The binder covers a face of a Burkholderiales DUF1488 domain-containing protein made of several strands, their neighbouring loops and the edge of a helix. It is an antibody Fv, numbered sequentially along each chain. All structures and binding outcomes here are computational estimates, and none has been measured.

Target: MEISFPNLVMPKVTAMGTISFQTLVDGEYIWCEISCEALRDHFGAHSMDGNDLLYSFHMSKEEILQTARNYLELNGGRPVLLMAVNFK

Starting design: VH: QVQLKESGPGLVAPSQSLSITCTVSGFSLTDYTVHWVRQPPGKGLEWLGVIDAFGRTAYNSALMSRLSINRDNSKSQVFLKLNSLQTDDTAIYYCAREDHRINFYPDYWGQGTLVTVSA VL: DIQMTQSPASLSASVGETVTITCRASENIYIWLAWYQHKQGKSPQLLVYNANNLAEGVPSRFSGSGSGTQFSLKINSLQPEDFGSYYCQHVWDSPYTFGGGTKLEIK

In silico complex, binder last:
């Protein structure tokens, strides 16, 4: 399974209050997400404000993306929603 | 080969509920977000809400007290329900899917189904 | 809710002219704006996403620009098939509201 995280499209706050980020799995684009709770509990977000969430995402991007990669490998390459429980 | 098709009741009386079914093919609902959009006659497009790959929903705040979106993944169907109908709920109703290279924007649209709310 | 103010509401132009349609957001939506073409009897068609990216199959005479609160769709060298309605939509924060639309008539 070939997994990468293209950086051509800015991560975005979704209608659900998560941060969505572009992912490429075996040549197909998918979008994975991280919850606001995960960003607040583990990555220093101070509020539910979209700019705060985006900042915390960018500051911890490497760890977040590696965790997403691990779950993508386990679930067969389907979209992943990272929750607070998926870290530590 | 992505296809979406809306199926609705055509004519409905005020105060009743509207149910529209979006039947999809060529993709799994567990992989994509589906949007609902409507257009009243002679007016612009109005975003109604979404159901995402995880089954979570978000709604237009003006309608959220009357609106629900659900799905049945095994039947490849998304359902729109709008309660307490008024005549200004007359519109063409569309379902649409995002494209993963683009995301967030409805890109693959159904043909639409006209629903008329009239006594 | 973020309001999208689209102008003009209607526009008449001749084949070969260049037209510009504008959309203003009531709040910063960064780049999270799309333009759609909607012809009567057809489904809407995505033209531009993320403010300035052409959707697949859209002619290069279409272009989008802007960021923040001010956005434009430009159509160079209008063709007969370009008549219809045009809508902007933001997808920054829920609800994902559309602009009021611009009806483009070819004369």
């Amino acid at each position: 399974m070939e997994i990468s995280f293209p950086n051509l499209v800015m991560p975005k706050v979704t209608a659900m209050g998560t941060i969505s980020f572009q992912t490429l799995v075996d040549g197909e684009y998918i979008w994975c997400e991280i919850s606001c709770e995960a960003l607040r509990d583990h990555f220093g977000a101070h509020s539910m404000d979209g700019n705060d969430l985006l900042y915390s995402f960018h500051m911890s991007k490497e760890e977040i993306l590696q965790t997403a990669r691990n779950y993508l490998e386990l679930n067969g390459g389907r979209p992943v929603l990272l929750m607070a429980v998926n870290f530590k | 080969q992505v296809q979406l098709k809306e199926s609705g009741p055509g004519l409905v009386a005020p105060s009743q509920s509207l149910s529209i079914t979006c039947t999809v093919s060529g993709f799994s609902l567990t992989d994509y977000t589906v949007h609902w959009v409507r257009q009243p006659p002679g007016k612009g497009l109005e975003w109604l809400g979404v159901i995402d790959a995880f089954g979570r929903t978000a709604y237009n705040s003006a309608l959220m007290s009357r609106l629900s979106i659900n799905r049945d993944n095994s039947k490849s169907q998304v359902f729109l329900k709008l309660n307490s109908l008024q005549t200004d709920d007359t519109a063409i109703y569309y379902c649409a899917r995002e494209d993963h290279r683009i995301n967030f924007y409805p890109d693959y649209w159904g043909q639409g189904t006209l629903v008329t709310v009239s006594a | 809710d973020i309001q999208m103010t689209q102008s003009p509401a209607s526009l008449s132009a001749s084949v070969g002219e260049t037209v510009t349609i504008t959309c203003r957001a009531s709040e910063n939506i960064y780049i999270w704006l799309a333009w759609y073409q909607h012809k009567q009897g057809k489904s809407p068609q995505l033209l531009v996403y993320n403010a300035n990216n052409l959707a697949e199959g859209v002619p290069s005479r279409f272009s989008g620009s802007g960021s923040g609160t001010q956005f434009s769709l430009k159509i160079n060298s209008l063709q007969p098939e370009d008549f219809g309605s045009y809508y902007c939509q933001h997808v920054w924060d829920s609800p994902y509201t559309f602009g009021g639309g611009t009806k483009l008539e070819i004369k």

Binder residues carry VH or VL throughout, and residues without a chain label are the target's. At the start, VH lies over Y29, W31, E33 and the R78 to L81 loop, VL lies over M10 to A15, N51 and L54, and both chains meet at K12.

In trial 1, VH D31Y/H100L with VL V91D decreases predicted affinity. VH Y31 rests on P79 but gives up the aspartate's salt bridge to R78. VH L100 still packs on Y29 and W31, without the histidine's I30 contact or its hydrogen bond to the Y29 backbone. VL D91 gains a salt bridge to K12, which apparently does not cover the losses. The starting design remains the running best.

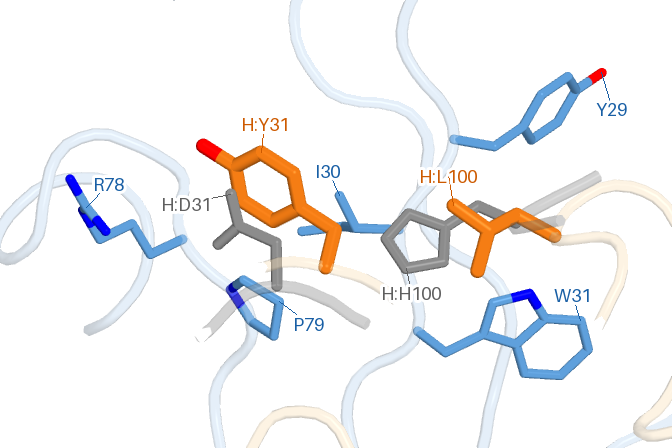
VH H100L and D31Y near Y29, W31 and R78, with old side chains gray, new ones orange and target residues blue. Dashes in these pictures mark polar contacts in a single prediction; some don't hold up in repeat predictions, and the text doesn't count them.

In trial 2, our model suggests that VH F54N/F104Y greatly hinders recognition. VH F54 in CDR-H2 had covered P79, V80 and L81, and VH F104 in CDR-H3 had lain against K12, S20 and W31. Asparagine is a poor substitute on a hydrophobic patch, but the variant cannot be placed reliably, so neither mutation can be singled out.

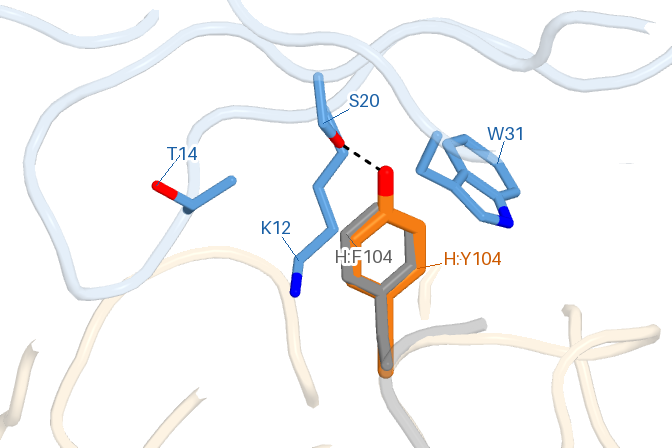
VH F104Y near K12, S20 and W31.

Trial 3 compares VH R101L/N103L with the running best, and the running best is predicted to bind far better. The original CDR-H3 residues lie against Y29 and W31 respectively. Leucines might seem suited to aromatic neighbours, yet no dependable binding mode emerges to show what they do.

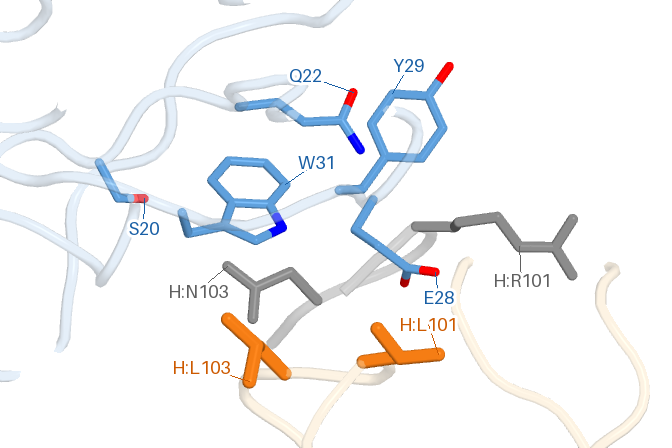
VH R101L and N103L near Y29 and W31.

In trial 4, VH F54Y/R56N shifts modelled binding very unfavorably. It adds a hydroxyl to the ring beside P79 to L81 and removes the arginine that lies on M16 and pairs with E33. Losing that charge could leave VH D52 and E33 repelling each other, though the variant's position is too uncertain to tell.

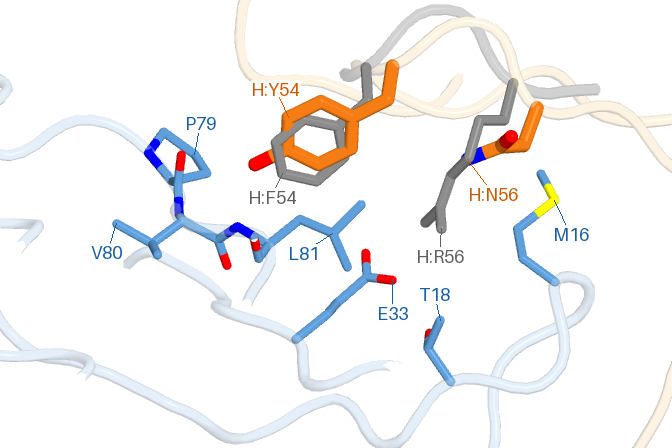
VH F54Y and R56N near M16, E33 and L81, with the variant laid onto the earlier design's pose.

In trial 5, VH F104D increases predicted affinity. The aspartate gives up the ring's packing on S20 and W31, stays against K12 and forms a salt bridge with it, while VH N103 gains a hydrogen bond to S20. A small acid plausibly suits this spot beside the lysine better than a bulky ring. This variant becomes the running best.

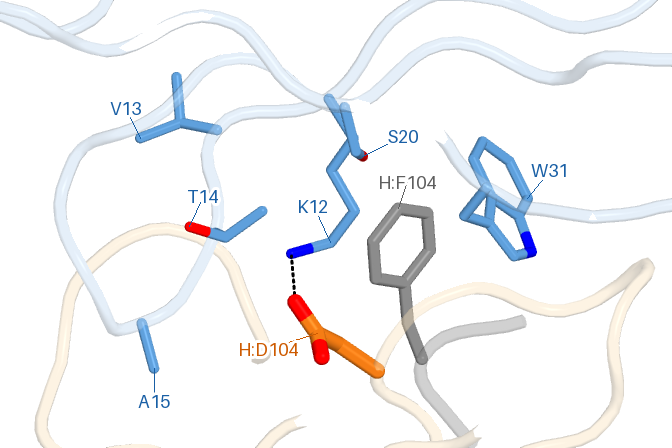
VH F104D near K12, S20 and W31.

In trial 6, the model suggests that VH N103G with VL D93G enhances recognition, and both are carried forward. VL D93 had no stable contact, whereas the glycine in CDR-L3 makes a backbone-to-backbone hydrogen bond with V13, perhaps because it lets the loop settle against the strand. VH G103 loses the S20 bond and most contact with W31, and the VH D104 salt bridge disappears too. The gain belongs to the pair.

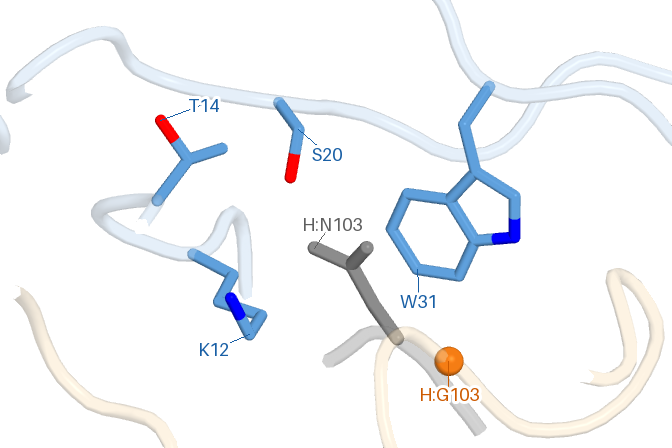
VH N103G near S20 and W31.

Trial 7 sets VH T30S with VL Y30P/Y96V against the running best, which is expected to be the better binder. VL Y96 had hydrogen-bonded to K12 and the A15 backbone while packing on T14 and A15, and valine keeps none of this. VL P30 loses the tyrosine's N51 bond and L54 packing, and VH S30 only grazes R78. All three mutations strip away contacts.

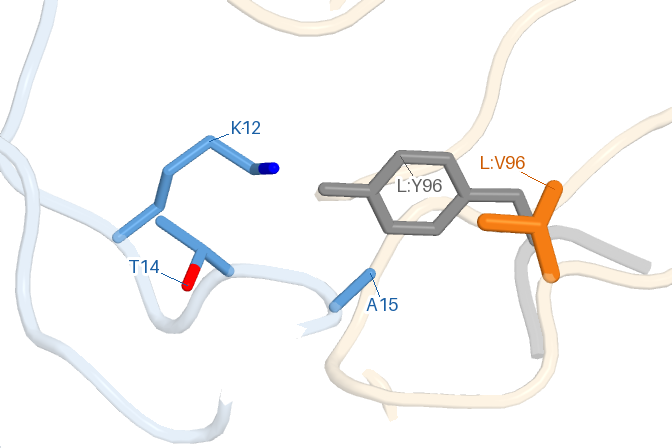
VL Y96V near K12, T14 and A15.

In trial 8, VH A58R leaves predicted binding about where it was. The arginine packs on A15 and M16, as alanine did, and adds a hydrogen bond to the M16 backbone. The position seems to have room for a long side chain but little use for one, and alanine stays.

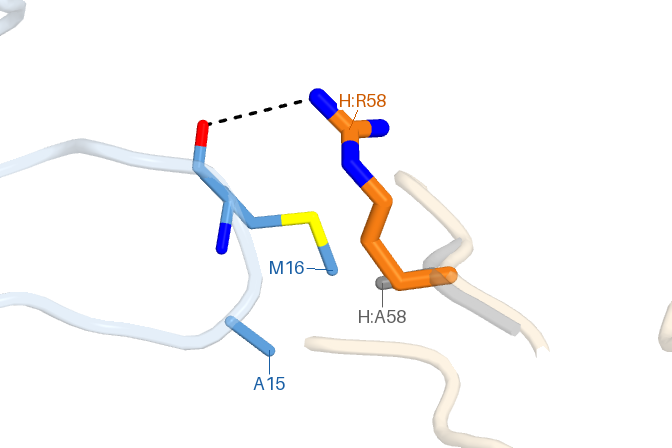
VH A58R near A15 and M16.

In trial 9, VH H100E/R101L lowers computed affinity. The histidine had packed along Y29, I30 and W31 and made several hydrogen bonds, while the glutamate holds no lasting contact. VH L101 takes up a backbone bond to W31 but leaves Y29 and Q22. An acid may be ill suited to this largely nonpolar stretch of strand.

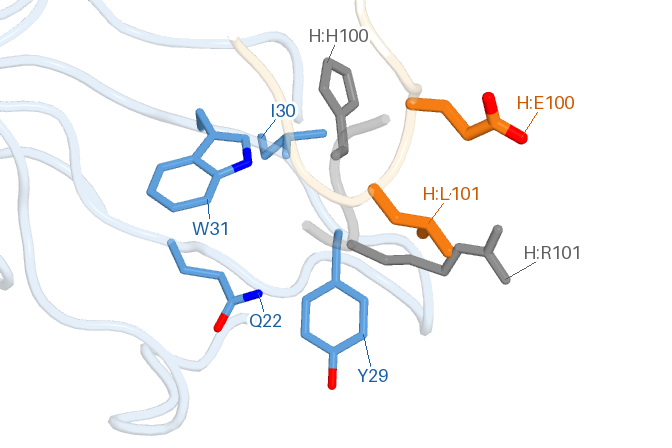
VH H100E and R101L near Q22, Y29 and W31.

In trial 10, the model suggests that VH H100W/I102V with VL W32Q strongly hinders recognition. VH W100 retains only Y29, and VL Q32 loses the tryptophan's packing on M10. VH V102 now reaches V9 and K12, VL Q32 bonds to the V13 backbone, and VL V91 comes off K12. This looks like a displaced interface whose new contacts do not replace the old.

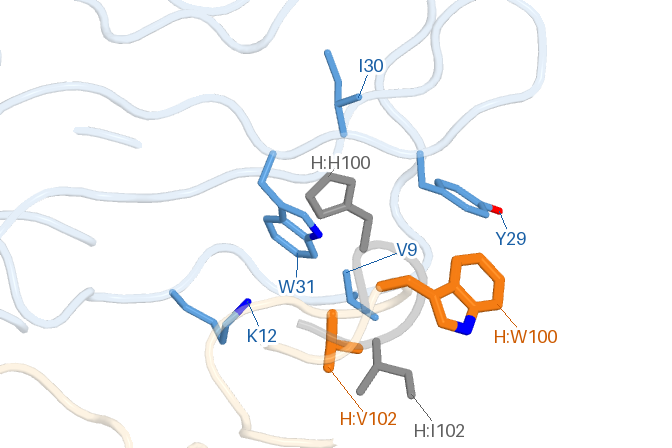
VH H100W and I102V near V9, K12, Y29 and W31.

Trial 11 compares VH R101A with the running best, and neither is clearly the better predicted binder. Alanine still touches Y29, although the backbone bonds to Q22 go. The arginine's length and charge therefore seem dispensable, but the running best keeps it.

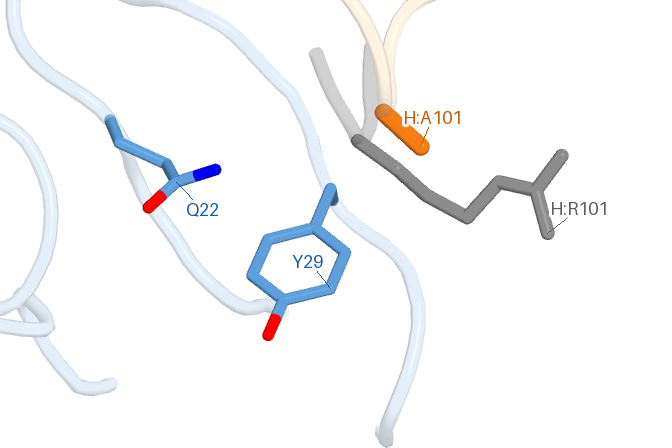
VH R101A near Q22 and Y29.

In trial 12, VH T57I with VL A55L leaves modelled binding essentially unchanged. VH 57 only brushes M16 with either side chain, and VL 55 in CDR-L2 has no persistent contact. The added hydrophobic bulk has little to rest on, and neither mutation is kept.

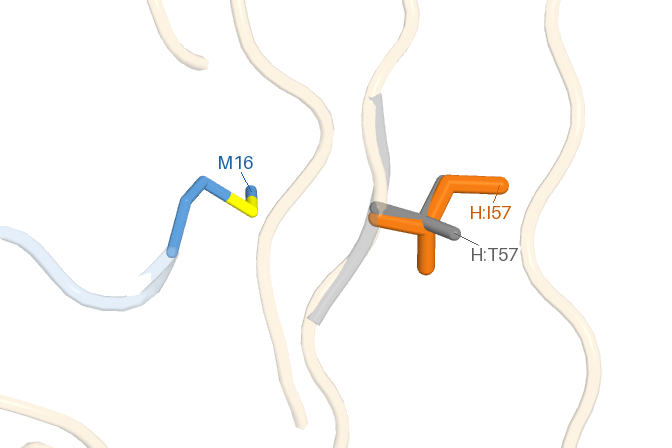
VH T57I near M16.

In trial 13, VL V91D alone decreases predicted affinity. The aspartate preserves the valine's backbone bond and packing with K12 and adds a salt bridge, and VH D104 regains its own. The contacts do not explain the result. One possibility, also consistent with trial 1, is that removing water from a carboxylate here costs more than the ion pair returns.

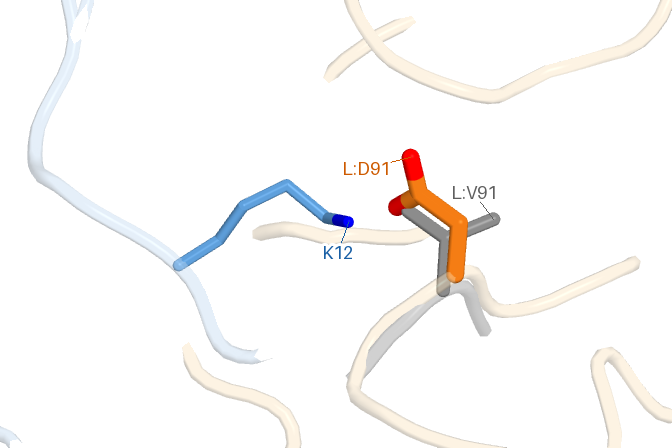
VL V91D near K12.

In trial 14, the model suggests that VH T30K/V50S with VL N28P hinders recognition. VH T30 had hydrogen-bonded to R78, and lysine instead puts a positive charge beside that arginine. The other two positions had only marginal contacts, so repulsion is a reasonable guess, though effects on the binder's own shape cannot be excluded.

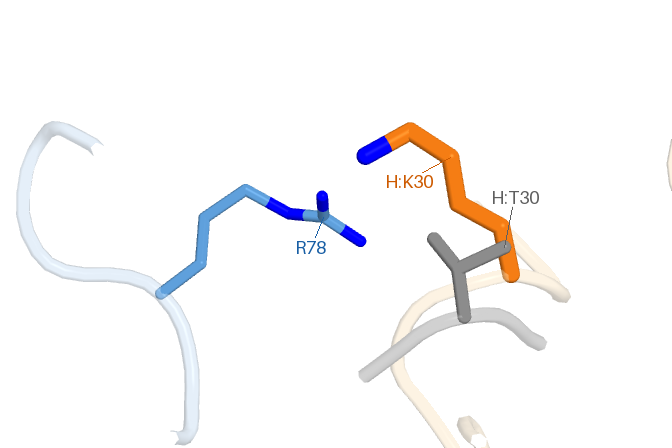
VH T30K near R78.

Trial 15 compares VL W32D/V91Y with the running best, and the running best is predicted to bind much better. VL D32 gains a salt bridge to K12 but loses M10. VL Y91 loses the valine's hold on K12 and hardly reaches V13, perhaps because the ring is too large. Across the interface, VH T30 and VH D31 also lose their bonds to R78.

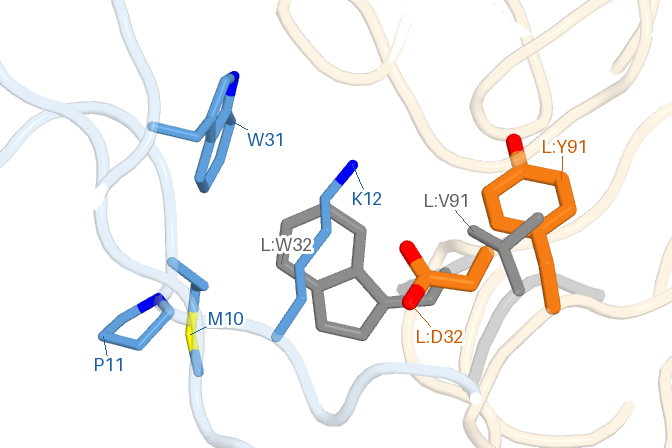
VL W32D and V91Y near M10 and K12.

In trial 16, VH D31Y/G103K with VL Y96W shifts predicted binding sharply for the worse. VH Y31 trades the R78 salt bridge for a hydrogen bond and packing. VL W96, lacking the hydroxyl, loses the bonds to K12 and A15 and only packs on A15. VH K103 lies on W31 and pairs with E33, but these gains appear too small to compensate.

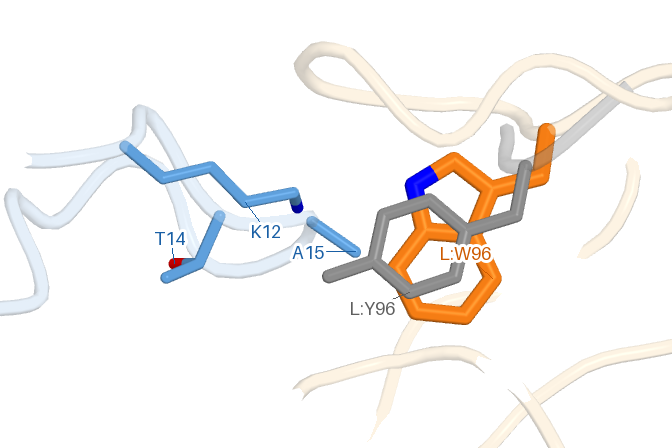
VL Y96W near K12, T14 and A15.

In trial 17, VH A53L/H100R/I102L increases predicted affinity, and all three are kept. VH L53 reaches P79, which alanine did not, extending CDR-H2's cover of the hydrophobic loop. VH R100 retains the I30 packing and W31 backbone bond but loses the histidine's other contacts, and VH L102 makes no stable contact. The new packing on P79 may contribute, but no variant isolates it.

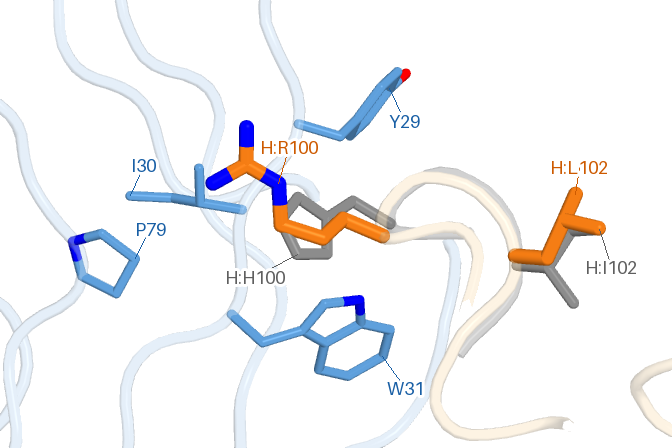
VH H100R and I102L near Y29, I30 and W31.

The best design overall is this last variant, carrying VH A53L/H100R/I102L/N103G/F104D and VL D93G. It is predicted to bind far better than the start, with a confidently modelled interface.

Final design: VH: QVQLKESGPGLVAPSQSLSITCTVSGFSLTDYTVHWVRQPPGKGLEWLGVIDLFGRTAYNSALMSRLSINRDNSKSQVFLKLNSLQTDDTAIYYCAREDRRLGDYPDYWGQGTLVTVSA VL: DIQMTQSPASLSASVGETVTITCRASENIYIWLAWYQHKQGKSPQLLVYNANNLAEGVPSRFSGSGSGTQFSLKINSLQPEDFGSYYCQHVWGSPYTFGGGTKLEIK

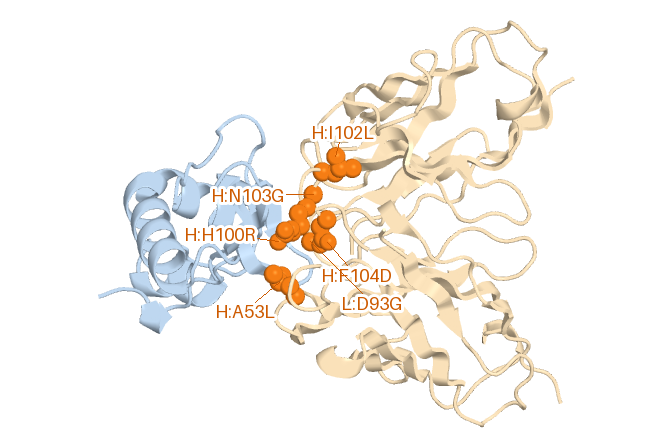
The whole final complex, with the target pale blue, the binder pale orange and side chains that differ from the start as orange spheres.

The predictions favor a binder that surrounds K12 with VL W32, VL V91 and VL W92, and uses the tyrosine at VL 96 to hydrogen-bond to K12 and A15. Aspartate is favored over phenylalanine at VH 104, although its salt bridge comes and goes. Glycines at VL 93 and VH 103 are favored as a pair, with the former bonding to the V13 backbone.

Elsewhere, the favored design has hydrophobic side chains at VH 53 and 54 against P79 and L81, an acid at VH 31 for R78, an arginine at VH 56 for E33, and VL Y30 against N51 and L54. VH 100, as histidine or arginine, packs on I30 and bonds to W31. Most of these preferences rest on combined mutations, while VH 57, 58 and 101 and VL 55 look tolerant. The predictions argue against an acid at VL 91 and, less directly, against replacing VL W32 or VL Y96, placing an acid at VH 100 or bringing a positive charge up to R78.